User: The target is a UTRA domain-containing protein from Streptomyces.

Target sequence: MRALTQDIAIEDNAPYYLLEVTRQPGQKDEITEDVMSGAAVREAIVLELAVGTGEIEQNDPSEVVVRWTHRGQTTRSCTYSKVC

Starting minibinder: SEEDFRFELQEAVFGMRRRVRQAAKGLDPEDKEEIDRRLREFTRNAAEIARRASGVEPGSPEAQALLEELKESAKRFHDEIIAEIERRKRRAA

Advisor: All structures and effects on binding here are a prediction model's estimates, not measurements.

User: The binder's first-helix Gln10 touches target Gly52, Thr53 and Trp68, and its second-helix Arg44 pairs with target Glu43. Does arginine in place of Gln10, with histidine in place of Arg44, impair binding?

Advisor: Yes, predicted binding is impaired. The pose shifts, and Arg10 trades hydrogen bonds to target Thr53 for one to Thr75. His44 reduces the salt bridge to a hydrogen bond. Either loss could matter.

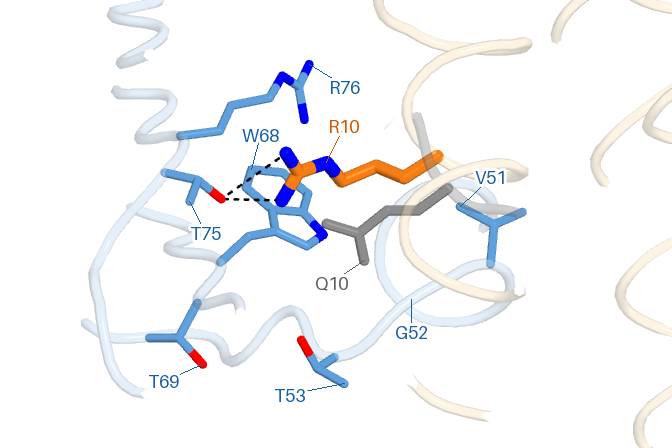
Arginine in place of Gln10 near target Thr53, Trp68 and Thr75, with the old side chain gray, the new orange and the target blue. Each close-up shows one of several predicted models, with close polar atoms joined by dashes; the text follows the consensus of the predictions, so the two can differ.

User: Second-helix Ala50 rests on target Val51, while third-helix Arg88 has no steady contact. Would ordering valine in place of Ala50 and phenylalanine in place of Arg88 give me a better binder?

Advisor: Yes, a better one is predicted, and it becomes the current lead. Val50 meets the target's Ala50, while Phe88 stays clear. Fuller hydrophobic packing is plausible, though neither swap is isolated.

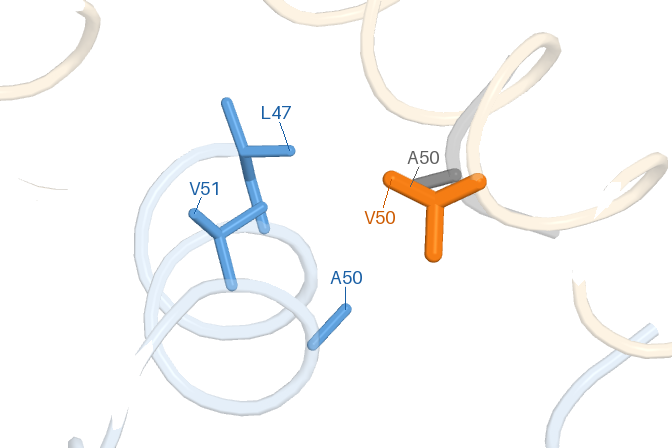
Valine in place of Ala50, near target Leu47, Ala50 and Val51.

User: First-helix Phe14 lies against target Leu47, Glu48, Val51, Trp68 and Arg76. Gly15 grazes Arg76, second-helix Thr43 touches Glu43 and Leu47, and third-helix Leu70 grazes Val51. Is glutamate in place of both Phe14 and Gly15, phenylalanine in place of Thr43 and valine in place of Leu70 an upgrade or a downgrade?

Advisor: A large predicted downgrade. Glu14 pairs with target Arg76 but abandons the hydrophobic contacts and sits near acidic Glu20 and Glu48, a likely cost. Phe43 meets target Leu47 and Glu48; Glu15 and Val70 hold nothing.

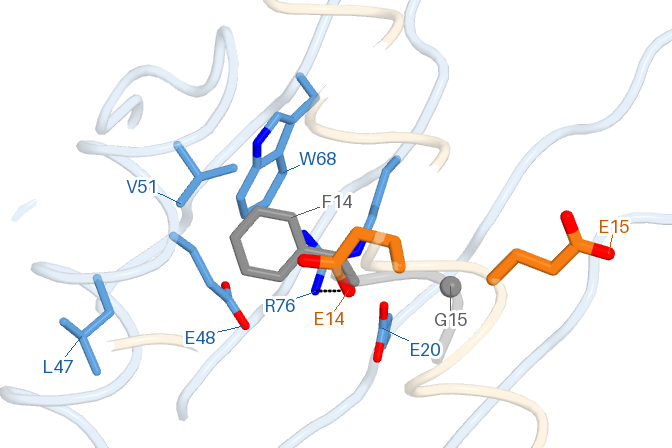
Glutamate in place of Phe14 and Gly15, near target Glu48, Trp68 and Arg76.

User: Second-helix Arg40 touches target Ala40 and pairs with Glu43. With only methionine in place of Arg40, how would affinity compare?

Advisor: Predicted affinity is lower. Met40 lies against target Ala39, Ala40 and Glu43, but the salt bridge goes, as does Gln10's bond to the backbone of target Thr53. In this setting, the packing apparently cannot compensate.

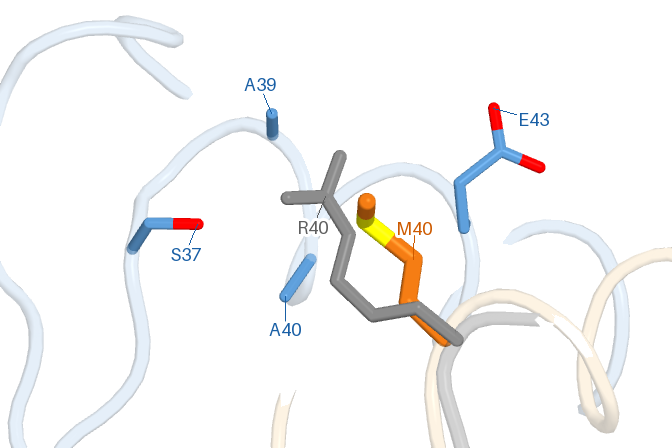
Methionine in place of Arg40, near target Ala39, Ala40 and Glu43.

User: In the second helix, Pro29 has no steady contact and Asp36 sits near the target's like-charged Asp34. Gain, loss or no change from glutamine in place of Pro29 and histidine in place of Asp36?

Advisor: A large predicted loss. Gln29 hydrogen-bonds to the backbone of target Val35, and His36 to Asp34. Both look favorable, but binder Phe14 and Ala46 lose target Leu47, perhaps reflecting poorer seating.

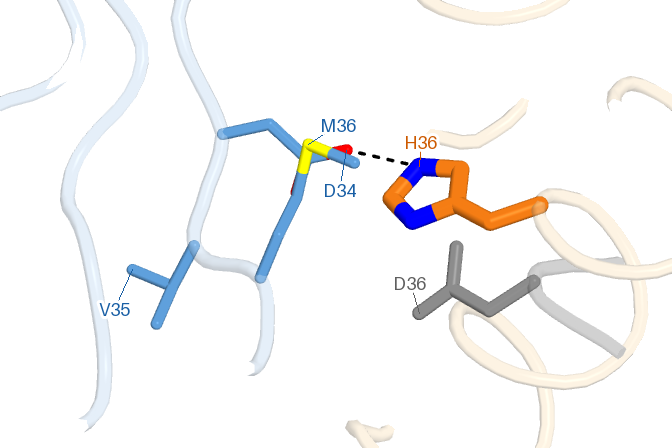
Histidine in place of Asp36, near target Asp34, Val35 and Met36.

User: First-helix Arg17 forms a salt bridge with target Glu48. Does valine in place of Arg17, together with histidine in place of Asp36, impair binding?

Advisor: No, predicted binding improves, making this the current lead. Val17 only brushes target Glu48 and Arg76, so that bridge seems dispensable. His36 replaces repulsion from target Asp34 with a hydrogen bond. That may help, but it also occurs in the previous mutant, so context matters.

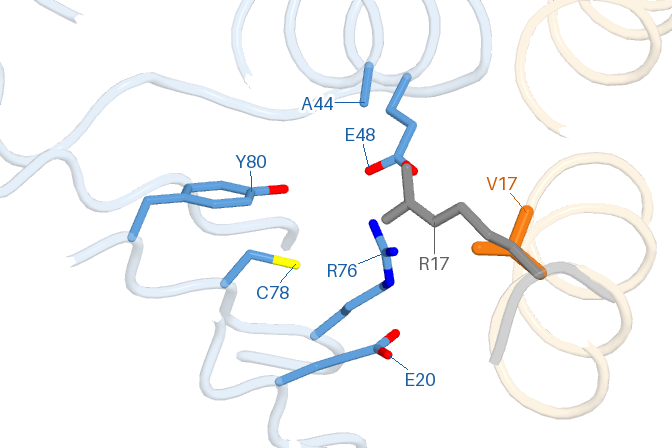
Valine in place of Arg17, near target Glu48 and Arg76.

User: First-helix Phe5 has no steady contact, Lys32 pairs with target Asp34, Arg40 touches Ala40, Glu43 and Leu47, and Thr43 touches Leu47. Would ordering tyrosine in place of Phe5, arginine in place of Lys32, methionine in place of Arg40 and leucine in place of Thr43 give me a better binder?

Advisor: Yes, by prediction, and all are carried forward. Met40 covers target Glu43, Ala44 and Leu47, Leu43 also meets Leu47, and His36 switches to Ala40 and Glu43. Tyr5 and Arg32 make no steady contact. Methionine alone fares worse on the earlier lead, so it may need these neighbors to form a hydrophobic face.

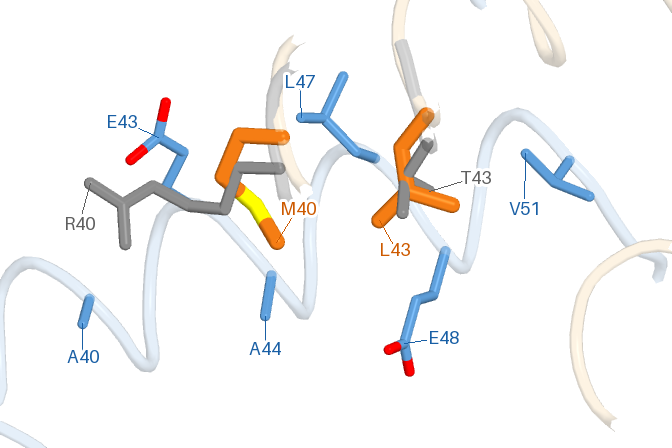
Methionine in place of Arg40 and leucine in place of Thr43, near target Glu43, Ala44 and Leu47.

User: His36 and Met40 hold those contacts, Val50 touches target Val51, and loop residue Gly26 is free. Is aspartate in place of both Gly26 and His36, arginine in place of Met40 and alanine in place of Val50 an upgrade or a downgrade?

Advisor: A large downgrade in the model. Neither aspartate engages, while Ala50 still reaches target Val51. Arg40 regains its bridge to target Glu43 but misses Ala44 and Leu47. Thinner second-helix packing is a likely cause.

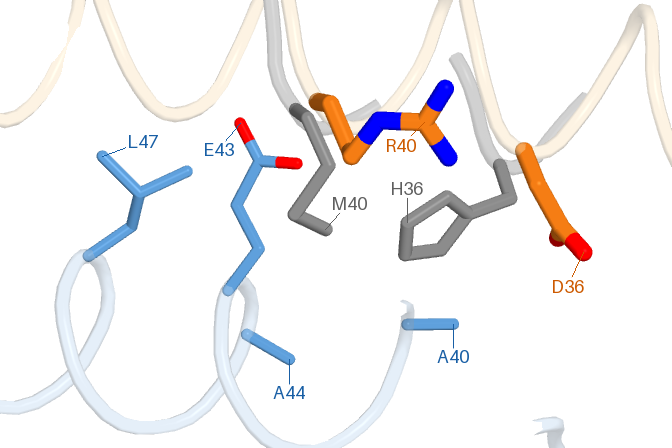
Arginine in place of Met40 and aspartate in place of His36, near target Ala40, Glu43 and Leu47.

User: Pro29 still has no steady contact. Imagine the current lead with only glutamine in place of Pro29. How would affinity compare?

Advisor: Predicted affinity is roughly unchanged, and proline stays. Gln29 makes no steady contact either, so this swap alone does not readily explain the earlier paired loss.

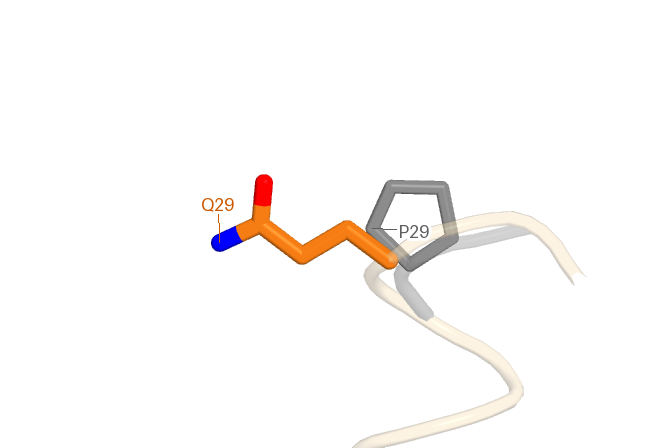
Glutamine in place of Pro29, with no target residue close enough to draw.

User: Early in the first helix, Asp4 bonds to target His70 and Arg71, and Phe7 rests on His70 and Thr75. Gain, loss or no change from leucine in place of Asp4 and threonine in place of Phe7?

Advisor: A predicted loss. Leu4 only skims target His70 and cannot form the salt bridge to Arg71. Thr7 hydrogen-bonds to His70, probably a poor substitute for a broad ring.

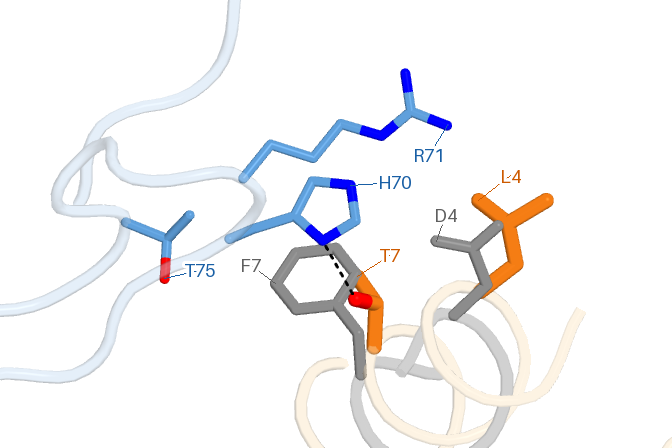
Leucine in place of Asp4 and threonine in place of Phe7, near target His70, Arg71 and Thr75.

User: First-helix Glu11 hydrogen-bonds to target Gln24, and Phe14 spans Glu48, Val51, Trp68 and Arg76. Does lysine in place of Glu11, with serine in place of Phe14, impair binding?

Advisor: Yes, predicted binding is greatly impaired. Lys11 finds no partner, and Ser14 keeps only target Arg76. Serine is probably too small and polar for this patch, though lysine may contribute.

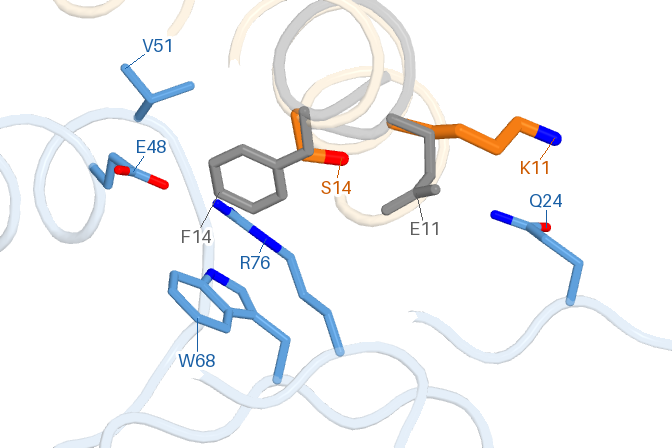
Serine in place of Phe14 and lysine in place of Glu11, near target Gln24, Trp68 and Arg76.

User: First-helix Glu3 touches target His70 and bonds to Arg71's backbone, while Val13 touches Val51. Would ordering aspartate in place of Glu3 and phenylalanine in place of Val13 give me a better binder?

Advisor: No, a far worse one is predicted. The shorter Asp3 bonds to target His70 but loses the backbone. Phe13 still meets target Val51, and its bulk may displace the helix, since binder Gln22 loses its bond to target Thr32.

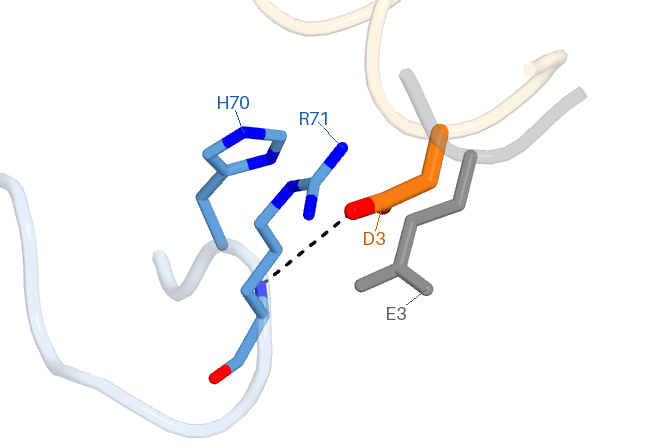
Aspartate in place of Glu3, near target His70 and Arg71.

User: Further along that helix, Arg18 bonds to target Thr22 and Glu30, and Arg21 touches Leu18 and pairs with Glu48. Second-helix Ala47 touches target Ala50. Is alanine in place of Glu3, phenylalanine in place of Arg18, tryptophan in place of Arg21 and serine in place of Ala47 an upgrade or a downgrade?

Advisor: A large predicted downgrade. Phe18 finds target Glu20, Thr32, Arg76 and Cys78, and Trp21 finds Asp34 and Met36, but the arginines' salt bridges vanish. Ala3 loses the backbone bond, while Ser47 keeps its contact. Rings seem ill suited to this largely acidic surface.

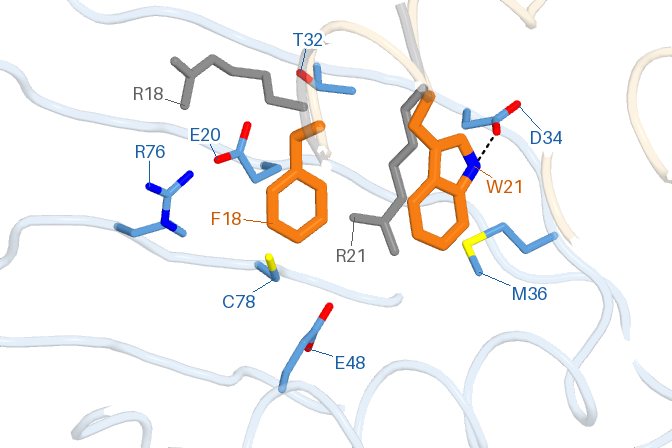
Phenylalanine in place of Arg18 and tryptophan in place of Arg21, near target Glu20, Asp34 and Glu48.

User: Val13 rests against target Val51. With just alanine in place of Val13, how would affinity compare?

Advisor: Predicted affinity is higher, and this becomes the current lead. Ala13 only grazes target Val51, and no new contact explains the gain. Less bulk may ease the fit, consistent with the poor showing of the Phe13 mutant.

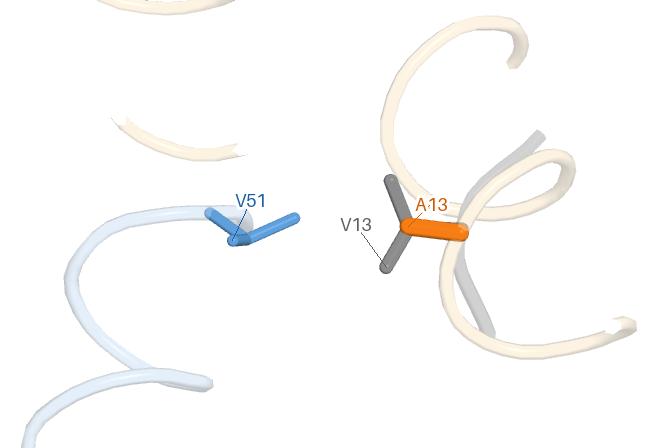
Alanine in place of Val13, beside target Val51.

User: First-helix Arg6 just brushes target Thr53. Gain, loss or no change from asparagine in place of Arg6?

Advisor: No real change is predicted, and arginine stays. Asn6 has no steady contact, suggesting that this touch contributes little.

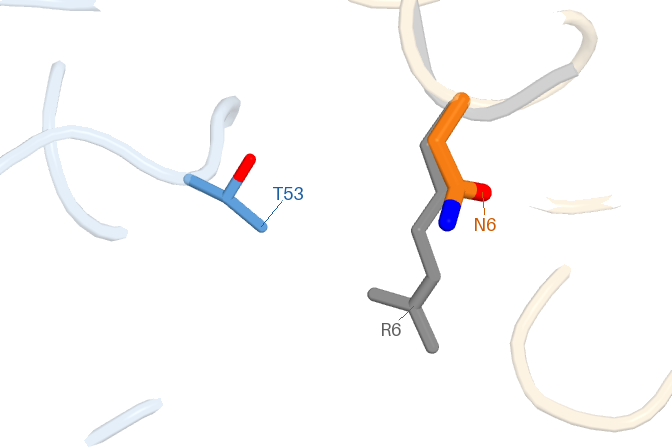
Asparagine in place of Arg6, near target Thr53.

User: Phe14 holds its usual patch. In the second helix, Arg32 skims target Asp34 and Val35, Val50 touches Val51, and Arg51 is free. Does aspartate in place of Phe14, histidine in place of Arg32, leucine in place of Val50 and methionine in place of Arg51 impair binding?

Advisor: Yes, severely in the prediction. The model finds no reliable arrangement, so new contacts cannot be read. A charge replacing the ring beside target Glu48 is a suspect, but only that.

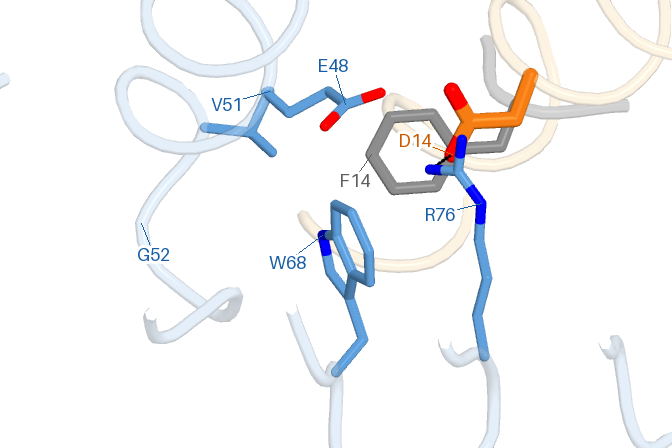
Aspartate in place of Phe14, near target Glu48, Val51 and Trp68.

User: First-helix Gln22 hydrogen-bonds to target Glu30 and Thr32. Would ordering leucine in place of Gln22, with methionine in place of Phe14, give me a better binder?

Advisor: No, a much worse one is expected. Met14 reaches the same target residues as phenylalanine, though perhaps less snugly. Leu22 cannot make glutamine's bonds, and binder Arg18 loses its bond to target Thr22. Either swap could be responsible.

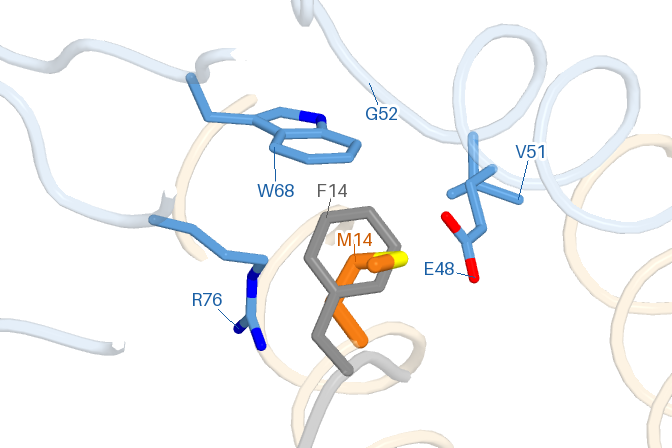
Methionine in place of Phe14, near target Glu48, Val51, Trp68 and Arg76.

User: Which design comes out best, and what does this target want?

Advisor: The Ala13 mutant, which also carries Tyr5, Val17, Arg32, His36, Met40, Leu43, Val50 and Phe88. It is predicted to bind far better than the start, with a confidently modelled interface.

Its sequence: SEEDYRFELQEAAFGMVRRVRQAAKGLDPEDREEIHRRLMEFLRNAAEIVRRASGVEPGSPEAQALLEELKESAKRFHDEIIAEIERFKRRAA

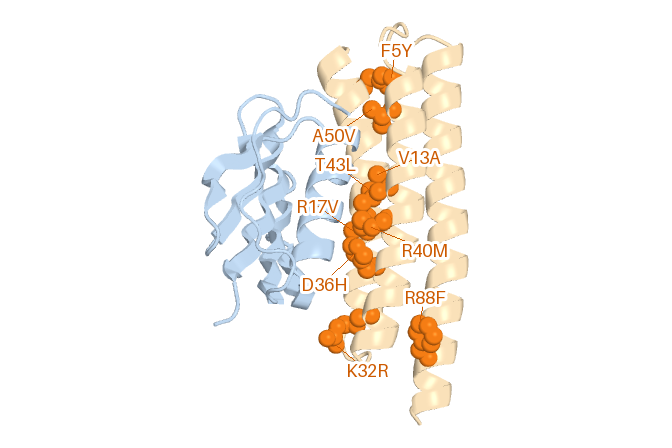
The final complex, target pale blue and binder pale orange, with changed side chains as orange spheres.

On the binder's first helix, the predictions favor aromatic Phe14 against target Val51, Trp68 and Arg76, with small Ala13 beside it. Every mutant replacing Phe14 fares far worse, although each carries other swaps. Glu3, Asp4 and Phe7 supply acids and a ring for target His70 and Arg71, and Gln10 bonds to Thr53's backbone. Basic Arg18 and Arg21 and polar Gln22 suit target Glu30, Glu48 and Thr32.

On the second helix, they favor His36 by target Glu43, hydrophobic Met40, Leu43 and Val50 along target Ala44, Leu47 and Val51, and Arg44 paired with Glu43. Binder positions 6 and 29 appear tolerant.

They argue against charged or small residues at binder position 14, bulk at 13, shortening Glu3, and trading the first helix's bonds at 4, 18, 21 and 22 for hydrophobic contacts. Most of this evidence comes from combined swaps, and Met40 shows how a residue's predicted value can depend on the rest of the binder.